The nanobody studied here covers a patch of β-strands and neighboring loops on a T9SS C-terminal target domain-containing protein from Ignavibacteriales. Aromatic and aliphatic side chains lie exposed on this surface, alongside a run of polar and charged ones. Every structure described is a computed model, and every binding outcome is a prediction drawn from those models rather than a measurement.

Target sequence: MFIDDIELSMDVSSDVRDDVNINSFELKQNYPNPFNPSTVISYSIPQNAFVTLKVYNILGNEVSTLVNEQKAAGNYSVTFNASQLSTGIYFYTLQSGNYSETKKLILMK

Starting nanobody: QVQLVETGGGLVQPGGSLRLSCTASGFIFSRNVMTWYRQAPGKQRELVAVIDSDGSFTNYTDSVRGRFTISRDNTKNMVYLQMNSLKPEDTAVYYCNVFAGSSWGQGTQVTVSS

In silico complex, binder last:
């Protein structure tokens, strides 16, 4: 579930190096960062799975849900609009099954 | 499965110091934000400190700012909490976790009394 290599790549294309990124979950740093008031969060899903992507303040309270659905394998992007939030640091977490990854985003209004 | 083991608690007099340690496994430690929480009897668990994945950002609840320092060692999958100038109100069970994590260790008891 964590790191891949090789094994078990499936039937998909052999254009391999980009395909290797699709063989694992990945949460990328949002861009732009810092941002105002919108930023793009990109992520990868290696197989059909139920996925959540949520944003939290530094106290751990959820302030937004960006993704909460079944997703096929692929690379994805979602726009986070923080126009209703205050300047500060927030965390965003991509979760699916046993996978979880959290990164920091910086809102500067 | 996520596993978190907290150590380093104990009984200490006001003004004393303790260093807590947390060993973490079951997730990619170096890609995750880590936290310390505490829970006093009869109270809700509260966030104490947070540290981002490479350690470049830290933050603290106001009651411990300037007295506690969170740090991490990504080569050992460990997170630490240095607690200085301890006060009776710091008495609690202390827990580490991955940010927004739902699995908890047993915690380590810190008791500050004269």
């Amino acid at each position: 579930m964590f790191i891949d290599d090789i094994e078990l790549s499936m039937d998909v294309s052999s254009d391999v190096r980009d395909d290797v990124n699709i063989n694992s979950f990945e949460l990328k740093q949002n861009y732009p960062n810092p941002f105002n008031p919108s930023t793009v969060i990109s992520y990868s899903i290696p197989q059909n799975a139920f996925v959540t992507l949520k944003v939290y303040n530094i106290l751990g309270n959820e302030v937004s849900t960006l993704v909460n659905e079944q997703k096929a394998a692929g690379n994805y992007s979602v726009t986070f609009n923080a126009s209703q939030l205050s300047t500060g640091i927030y965390f965003y977490t991509l979760q699916s099954g046993n996978y979880s990854e959290t990164k920091k985003l910086i809102l500067m209004k | 499965q996520v596993q978190l083991v907290e150590t380093g608690g104990g009984l200490v007099q006001p003004g004393g110091s303790l260093r807590l340690s947390c060993t973490a496994s079951g997730f990619i430690f170096s890609r995750n934000v880590m936290t310390w929480y505490r829970q006093a009897p009869g109270k809700q668990r509260e966030l104490v400190a947070v540290i981002d994945s490479d350690g470049s950002f830290t933050n603290y609840t106001d009651s411990v700012r300037g007295r506690f320092t969170i740090s991490r060692d990504n080569t050992k999958n460990m997170v630490y909490l240095q607690m200085n100038s301890l006060k009776p109100e710091d008495t609690a069970v202390y827990y580490c976790n991955v940010f927004a994590g739902s699995s908890w260790g047993q915690g380590t008891q810190v008791t500050v009394s004269s």

Numbering runs sequentially along each chain, not by an antibody scheme. Target residues are marked as such, and all others belong to the nanobody.

At the start, CDR1 meets the strand carrying target S100, E101 and T102. CDR2 reaches target I89, F91 and K104, while CDR3 rests against target Y56 and F91. Each trial makes one swap in the current lead, the best design so far.

What does F27→Y do in CDR1, where the phenylalanine has no steady contact with the target? The swap is predicted to boost binding, and this design becomes the current lead. Y27 settles against target S100, and the backbone of A100 gains a hydrogen bond to target Q95. The added hydroxyl probably makes the ring a better match for this polar part of the surface.

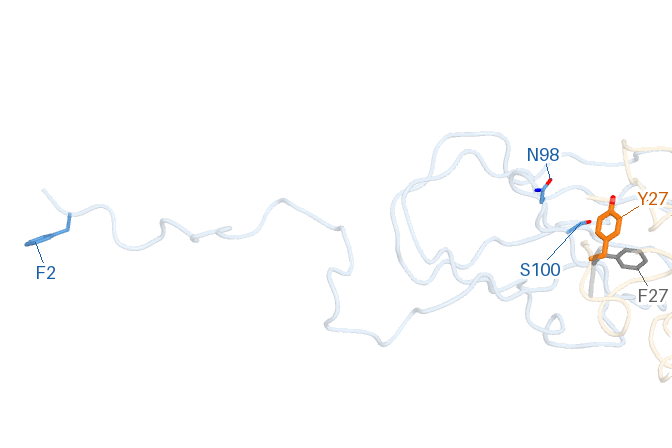
F27→Y is shown with the old side chain in gray, the new one in orange and target F2, N98 and S100 in blue. In every panel, a dashed line is a polar contact in that particular model; a bond that most other predictions lack is treated as absent in the text.

How does V33→P fare, given that this CDR1 valine touches target F91 and T102? It underperforms in silico and is dropped. Proline keeps both contacts, and new hydrogen bonds appear elsewhere, but Y27, V50 and F99 lose their packing against target S100, F91 and T102, respectively. Proline's constrained backbone may shift how the loops sit.

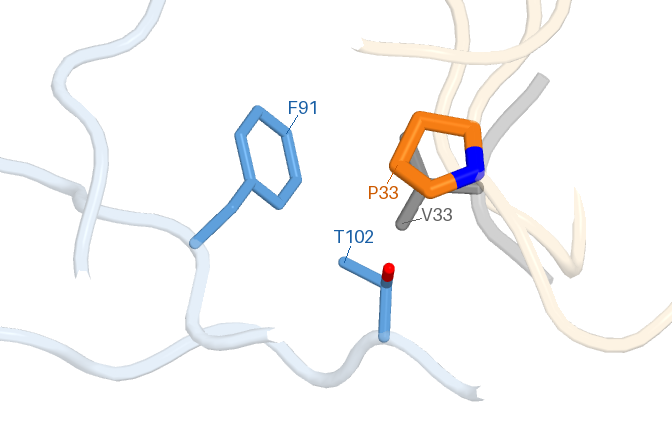
V33→P appears beside target F91 and T102.

N32 in CDR1 hydrogen-bonds to the backbone of target S100, so what follows from N32→R? The predicted effect is strongly negative, and asparagine stays. Arginine preserves that bond, but Y27 parts from target S100, R31 stops packing against target E101, and A100 loses its bond to target Q95. Making room for the long side chain seems to disturb its neighbors.

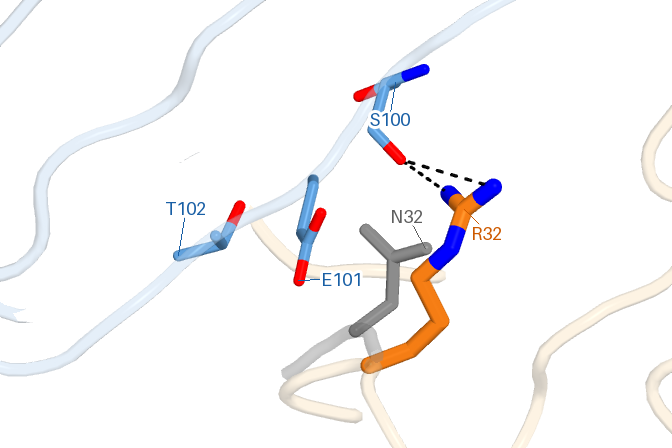
N32→R is drawn with target S100, E101 and T102.

What about A100→G in CDR3, where alanine leans on target Y56 and bonds through its backbone to target Q95? This variant is expected to be a weaker binder and is set aside. Glycine only grazes those two residues, and N59 loses contact with target I58. Removing the methyl group likely costs packing and loosens the loop.

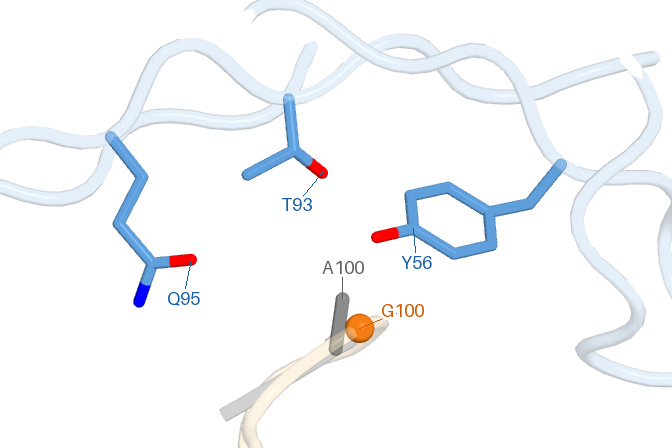
A100→G is seen near target Y56, T93 and Q95.

D52 in CDR2 forms a salt bridge with target K104, so how does D52→Y compare? It outperforms the current lead in silico and is carried forward with Y27. The tyrosine lies against target F91, K103 and K104 and hydrogen-bonds to the backbone of that last lysine. Lysines have long hydrocarbon stems that can support a ring, and this packing, with the new bond, plausibly outweighs the lost charge pair.

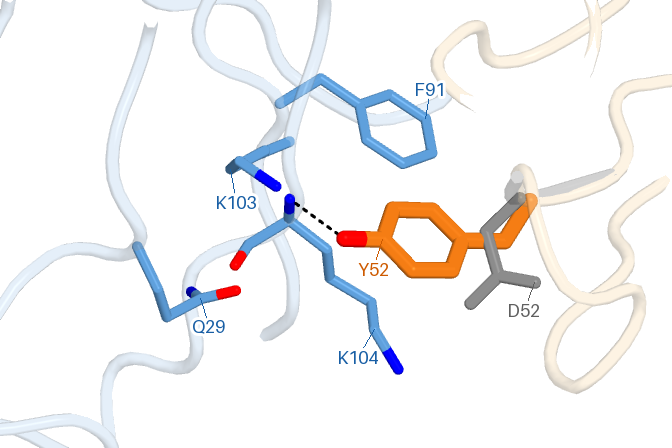
D52→Y is shown among target Q29, F91, K103 and K104.

With Y52 in place and N32 still bonded to the backbone of target S100, what does N32→R do? It is predicted to diminish binding, so the lead is unchanged. Arginine keeps the bond and adds packing on that serine, while F57 gains contact with target K104. However, R31 again loses its packing on target E101 and A100 its bond to target Q95, which suggests the same crowding.

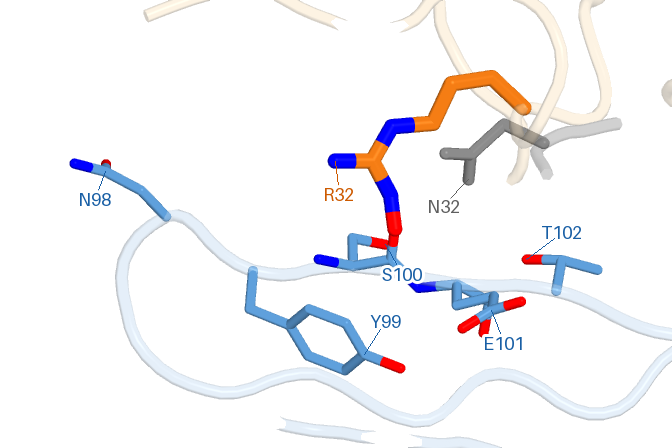
N32→R appears alongside target residues N98 through T102.

How does the design respond to A100→F, which replaces the alanine touching target Y56 and bonded to target Q95? The predicted effect is negative, and alanine is retained. The ring reaches target Y56, T93, Q95 and S100, but the backbone hydrogen bond disappears. Its bulk probably pushes the loop out of bonding position, a cost that the wider contact does not repay.

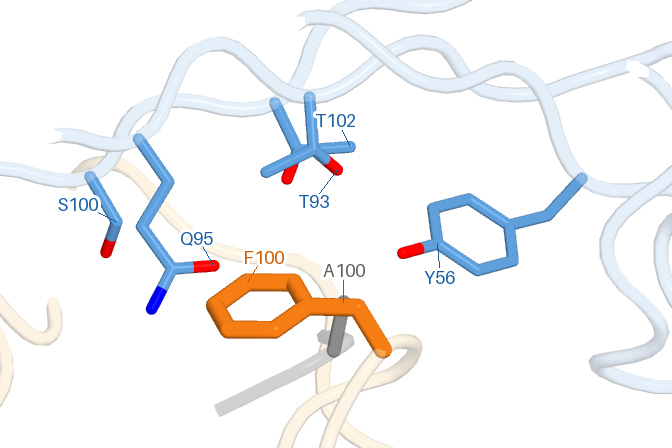
A100→F is drawn with target Y56, T93, Q95, S100 and T102.

In the current lead, R31 of CDR1 rests against target E101, so what comes of R31→L? Predicted binding is essentially unchanged, and arginine stays. Leucine packs against the same glutamate and makes a backbone-to-backbone hydrogen bond with target T102, while N32 adds a bond to target S100. A positive charge appears to be dispensable here.

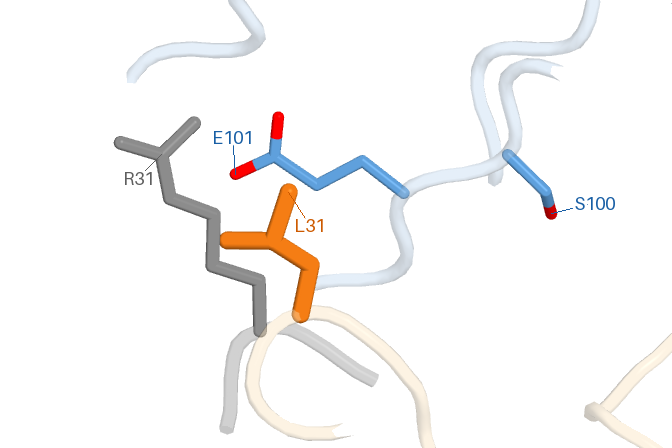
R31→L is shown next to target S100 and E101.

What happens with F99→L in CDR3, where the ring contacts target Y56, G60 and F91? The two designs perform about equally in silico, so the swap is not adopted. Leucine keeps both aromatic partners but loses target G60. Meanwhile, N32 engages target S100 more fully and framework residue L47 meets target L59. A smaller hydrophobic side chain seems able to do much the same job.

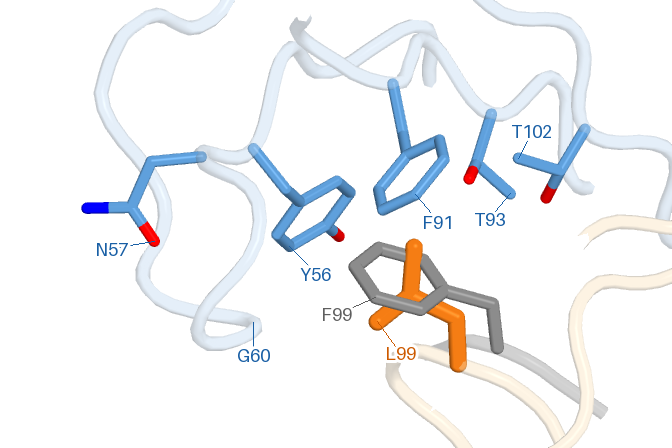
F99→L appears among target Y56, N57, G60, F91, T93 and T102.

Y52 touches target F91, K103 and K104 and bonds to the backbone of the last, so where does Y52→W lead? The variant is expected to be a much weaker binder and is discarded. It yields no reliable modeled pose, so contacts cannot explain the result. One possibility is that the larger indole fits poorly and cannot reproduce tyrosine's hydrogen bond.

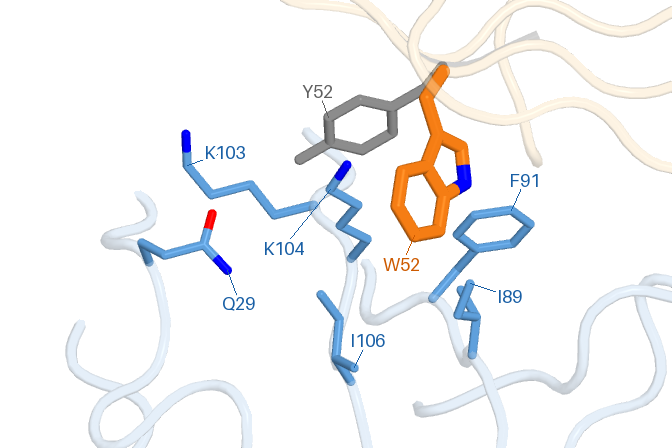
Y52→W is drawn with target Q29, I89, F91, K103, K104 and I106.

What does A100→L do at the position that packs against target Y56 and bonds to target Q95? It underperforms in silico, leaving the lead as it is. Leucine still touches target Y56, and F57 picks up target K104, but the backbone bond is gone. As with phenylalanine, extra bulk may hold the backbone away from its partner.

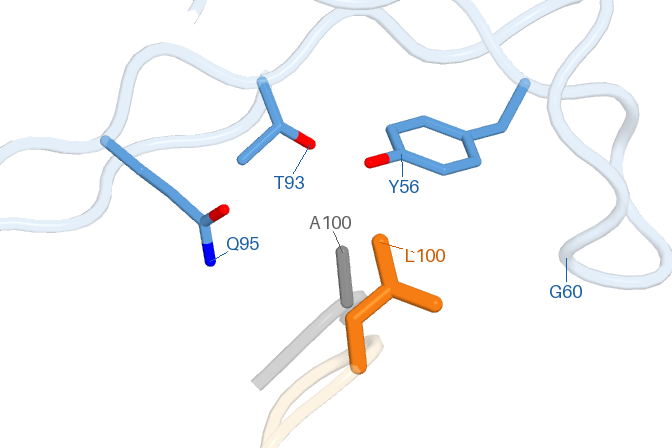
A100→L is seen beside target Y56, G60, T93 and Q95.

How does V33→A turn out, replacing the valine that contacts target F91 and T102? The predicted effect is positive, and A33 joins Y27 and Y52 in the current lead. Alanine itself only brushes target T102, but N32 gains a hydrogen bond to target S100, F57 meets target K104, and A100 meets target T93. The smaller side chain may let the surrounding loops settle closer, without the backbone constraint of proline.

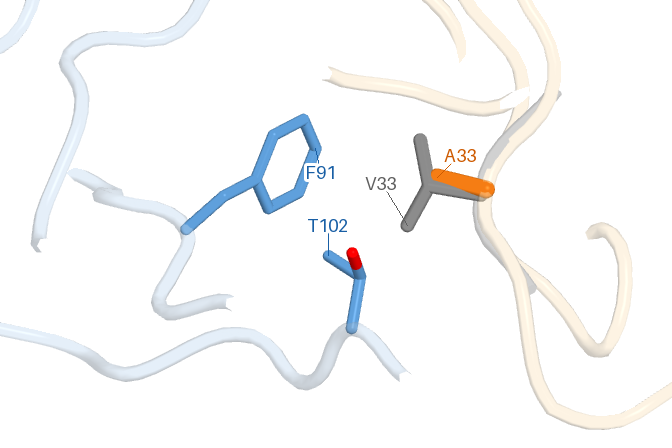
V33→A is shown with target F91 and T102.

Now that A100 touches target Y56 and T93 while bonding to target Q95, what is the effect of A100→L? It is predicted to diminish binding sharply, and alanine remains. Leucine contacts target Y56 and G60 but gives up the other two partners. Farther away, V2, Y27 and Y52 lose their packing on target N98, S100 and F91, respectively. A more closely seated interface may have even less room for bulk.

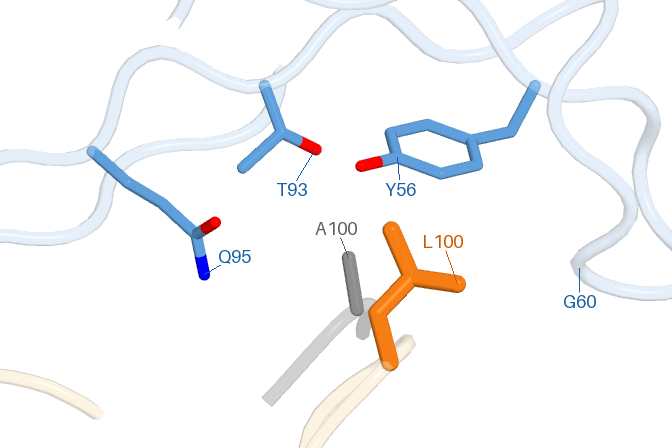
A100→L appears with target Y56, G60, T93 and Q95.

N32 now packs against target S100 and hydrogen-bonds to its backbone and side chain, so how does N32→Y fare? It underperforms by a wide margin in silico and is not kept. The model gives no dependable placement, leaving the cause uncertain. A rigid ring may be too large for a site that suits a compact amide.

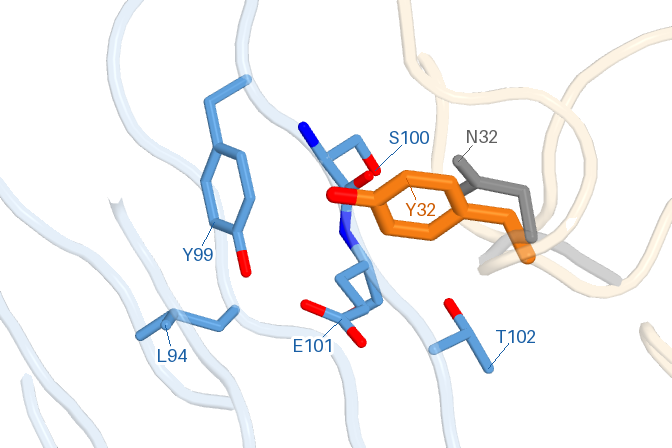
N32→Y, laid onto the earlier design's pose, is drawn with target L94, Y99, S100, E101 and T102.

What if N32→R replaces that same asparagine, with its hold on target S100, in the lead containing A33? The result is expected to be a weaker binder, so N32 stays. Arginine bonds to target S100 and T102 and packs against target S100 and E101, while A33 and F99 gain contacts too. Yet V2 and Y27 lose their packing, and R31 loses its salt bridge to target E101. Arginine's gains again seem to come at its neighbors' expense.

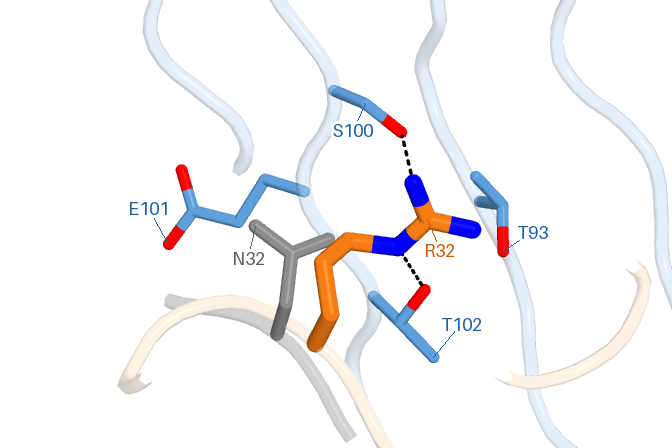
N32→R is shown near target T93, S100, E101 and T102.

What does Y52→D do in this lead, where tyrosine packs against target F91, K103 and K104 and bonds to the target backbone? The predicted effect is strongly negative, and tyrosine is retained. Aspartate restores the salt bridge with target K104, but the ring's interactions vanish and A100 loses target T93. This supports the idea that packing and a backbone bond are worth more here than charge pairing.

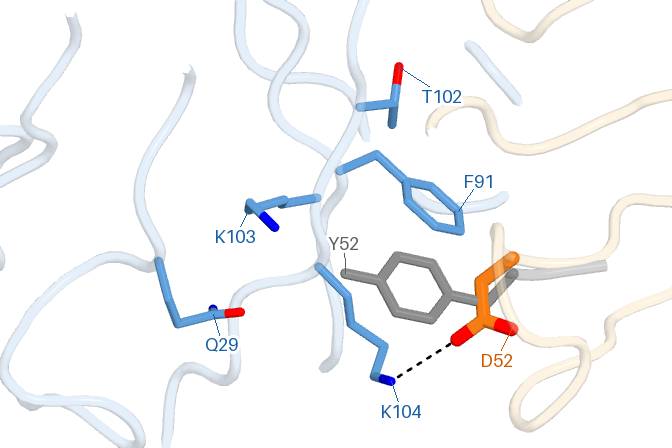
Y52→D appears among target Q29, F91, T102, K103 and K104.

R31 packs against target E101, forms a salt bridge with it and pairs backbones with target T102, so what does R31→K change? The predicted effect is neutral, and the lead keeps arginine. Lysine reproduces all of these interactions. Together with the leucine result, this suggests that the position tolerates various side chains able to lie along the glutamate.

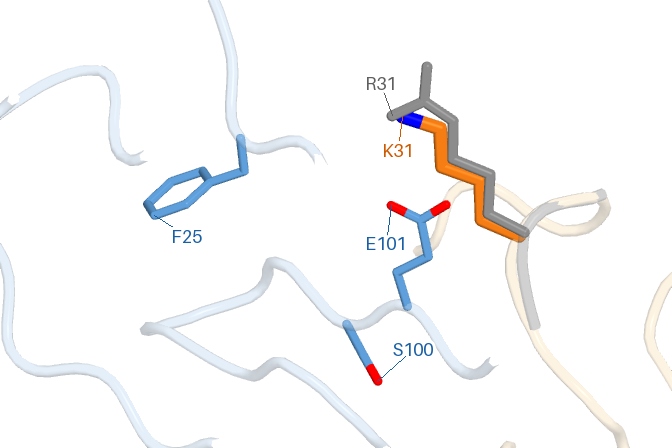
R31→K is drawn beside target F25, S100 and E101.

The best design overall carries F27→Y/V33→A/D52→Y. It is expected to be a much stronger binder than the starting nanobody, and its interface is modeled with confidence.

Final nanobody: QVQLVETGGGLVQPGGSLRLSCTASGYIFSRNAMTWYRQAPGKQRELVAVIYSDGSFTNYTDSVRGRFTISRDNTKNMVYLQMNSLKPEDTAVYYCNVFAGSSWGQGTQVTVSS

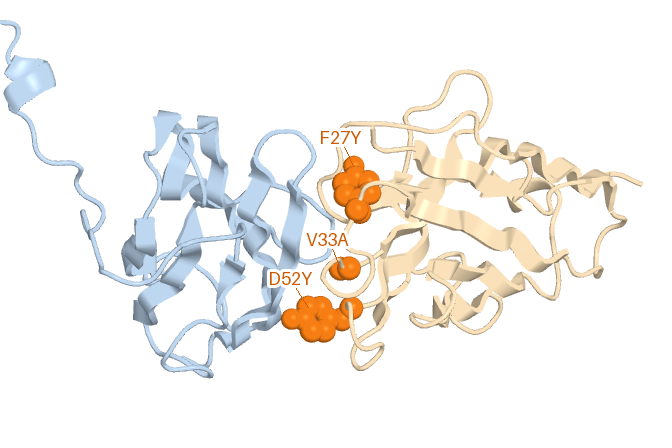
The whole final complex is shown with the target in pale blue, the binder in pale orange and the side chains that differ from the start as orange spheres.

Against this target, the predictions favor hydrophobic cover for the exposed aromatic rings. V50, Y52, F57 and F99 gather around target F91, while F99 and A100 cover target Y56, with leucine serving about as well at position 99. Tyrosine is the preferred residue among those tried at 52, where it combines packing with a hydrogen bond to the backbone of target K104. V2, L47 and N59 add contacts with target loops, though no swap tests them.

Along the polar strand, the predictions favor tyrosine at 27 and a compact asparagine at 32, both engaging target S100, while position 31 accepts arginine, lysine or leucine. Alanine is preferred at 33, where it seems to let neighbors approach, and at 100, where it preserves the backbone bond to target Q95. The choices to avoid are arginine or tyrosine at 32, proline at 33, aspartate or tryptophan at 52, and glycine or bulky side chains at 100. In these models, a side chain's fit with the rest of the interface matters more than how much of the target it touches alone.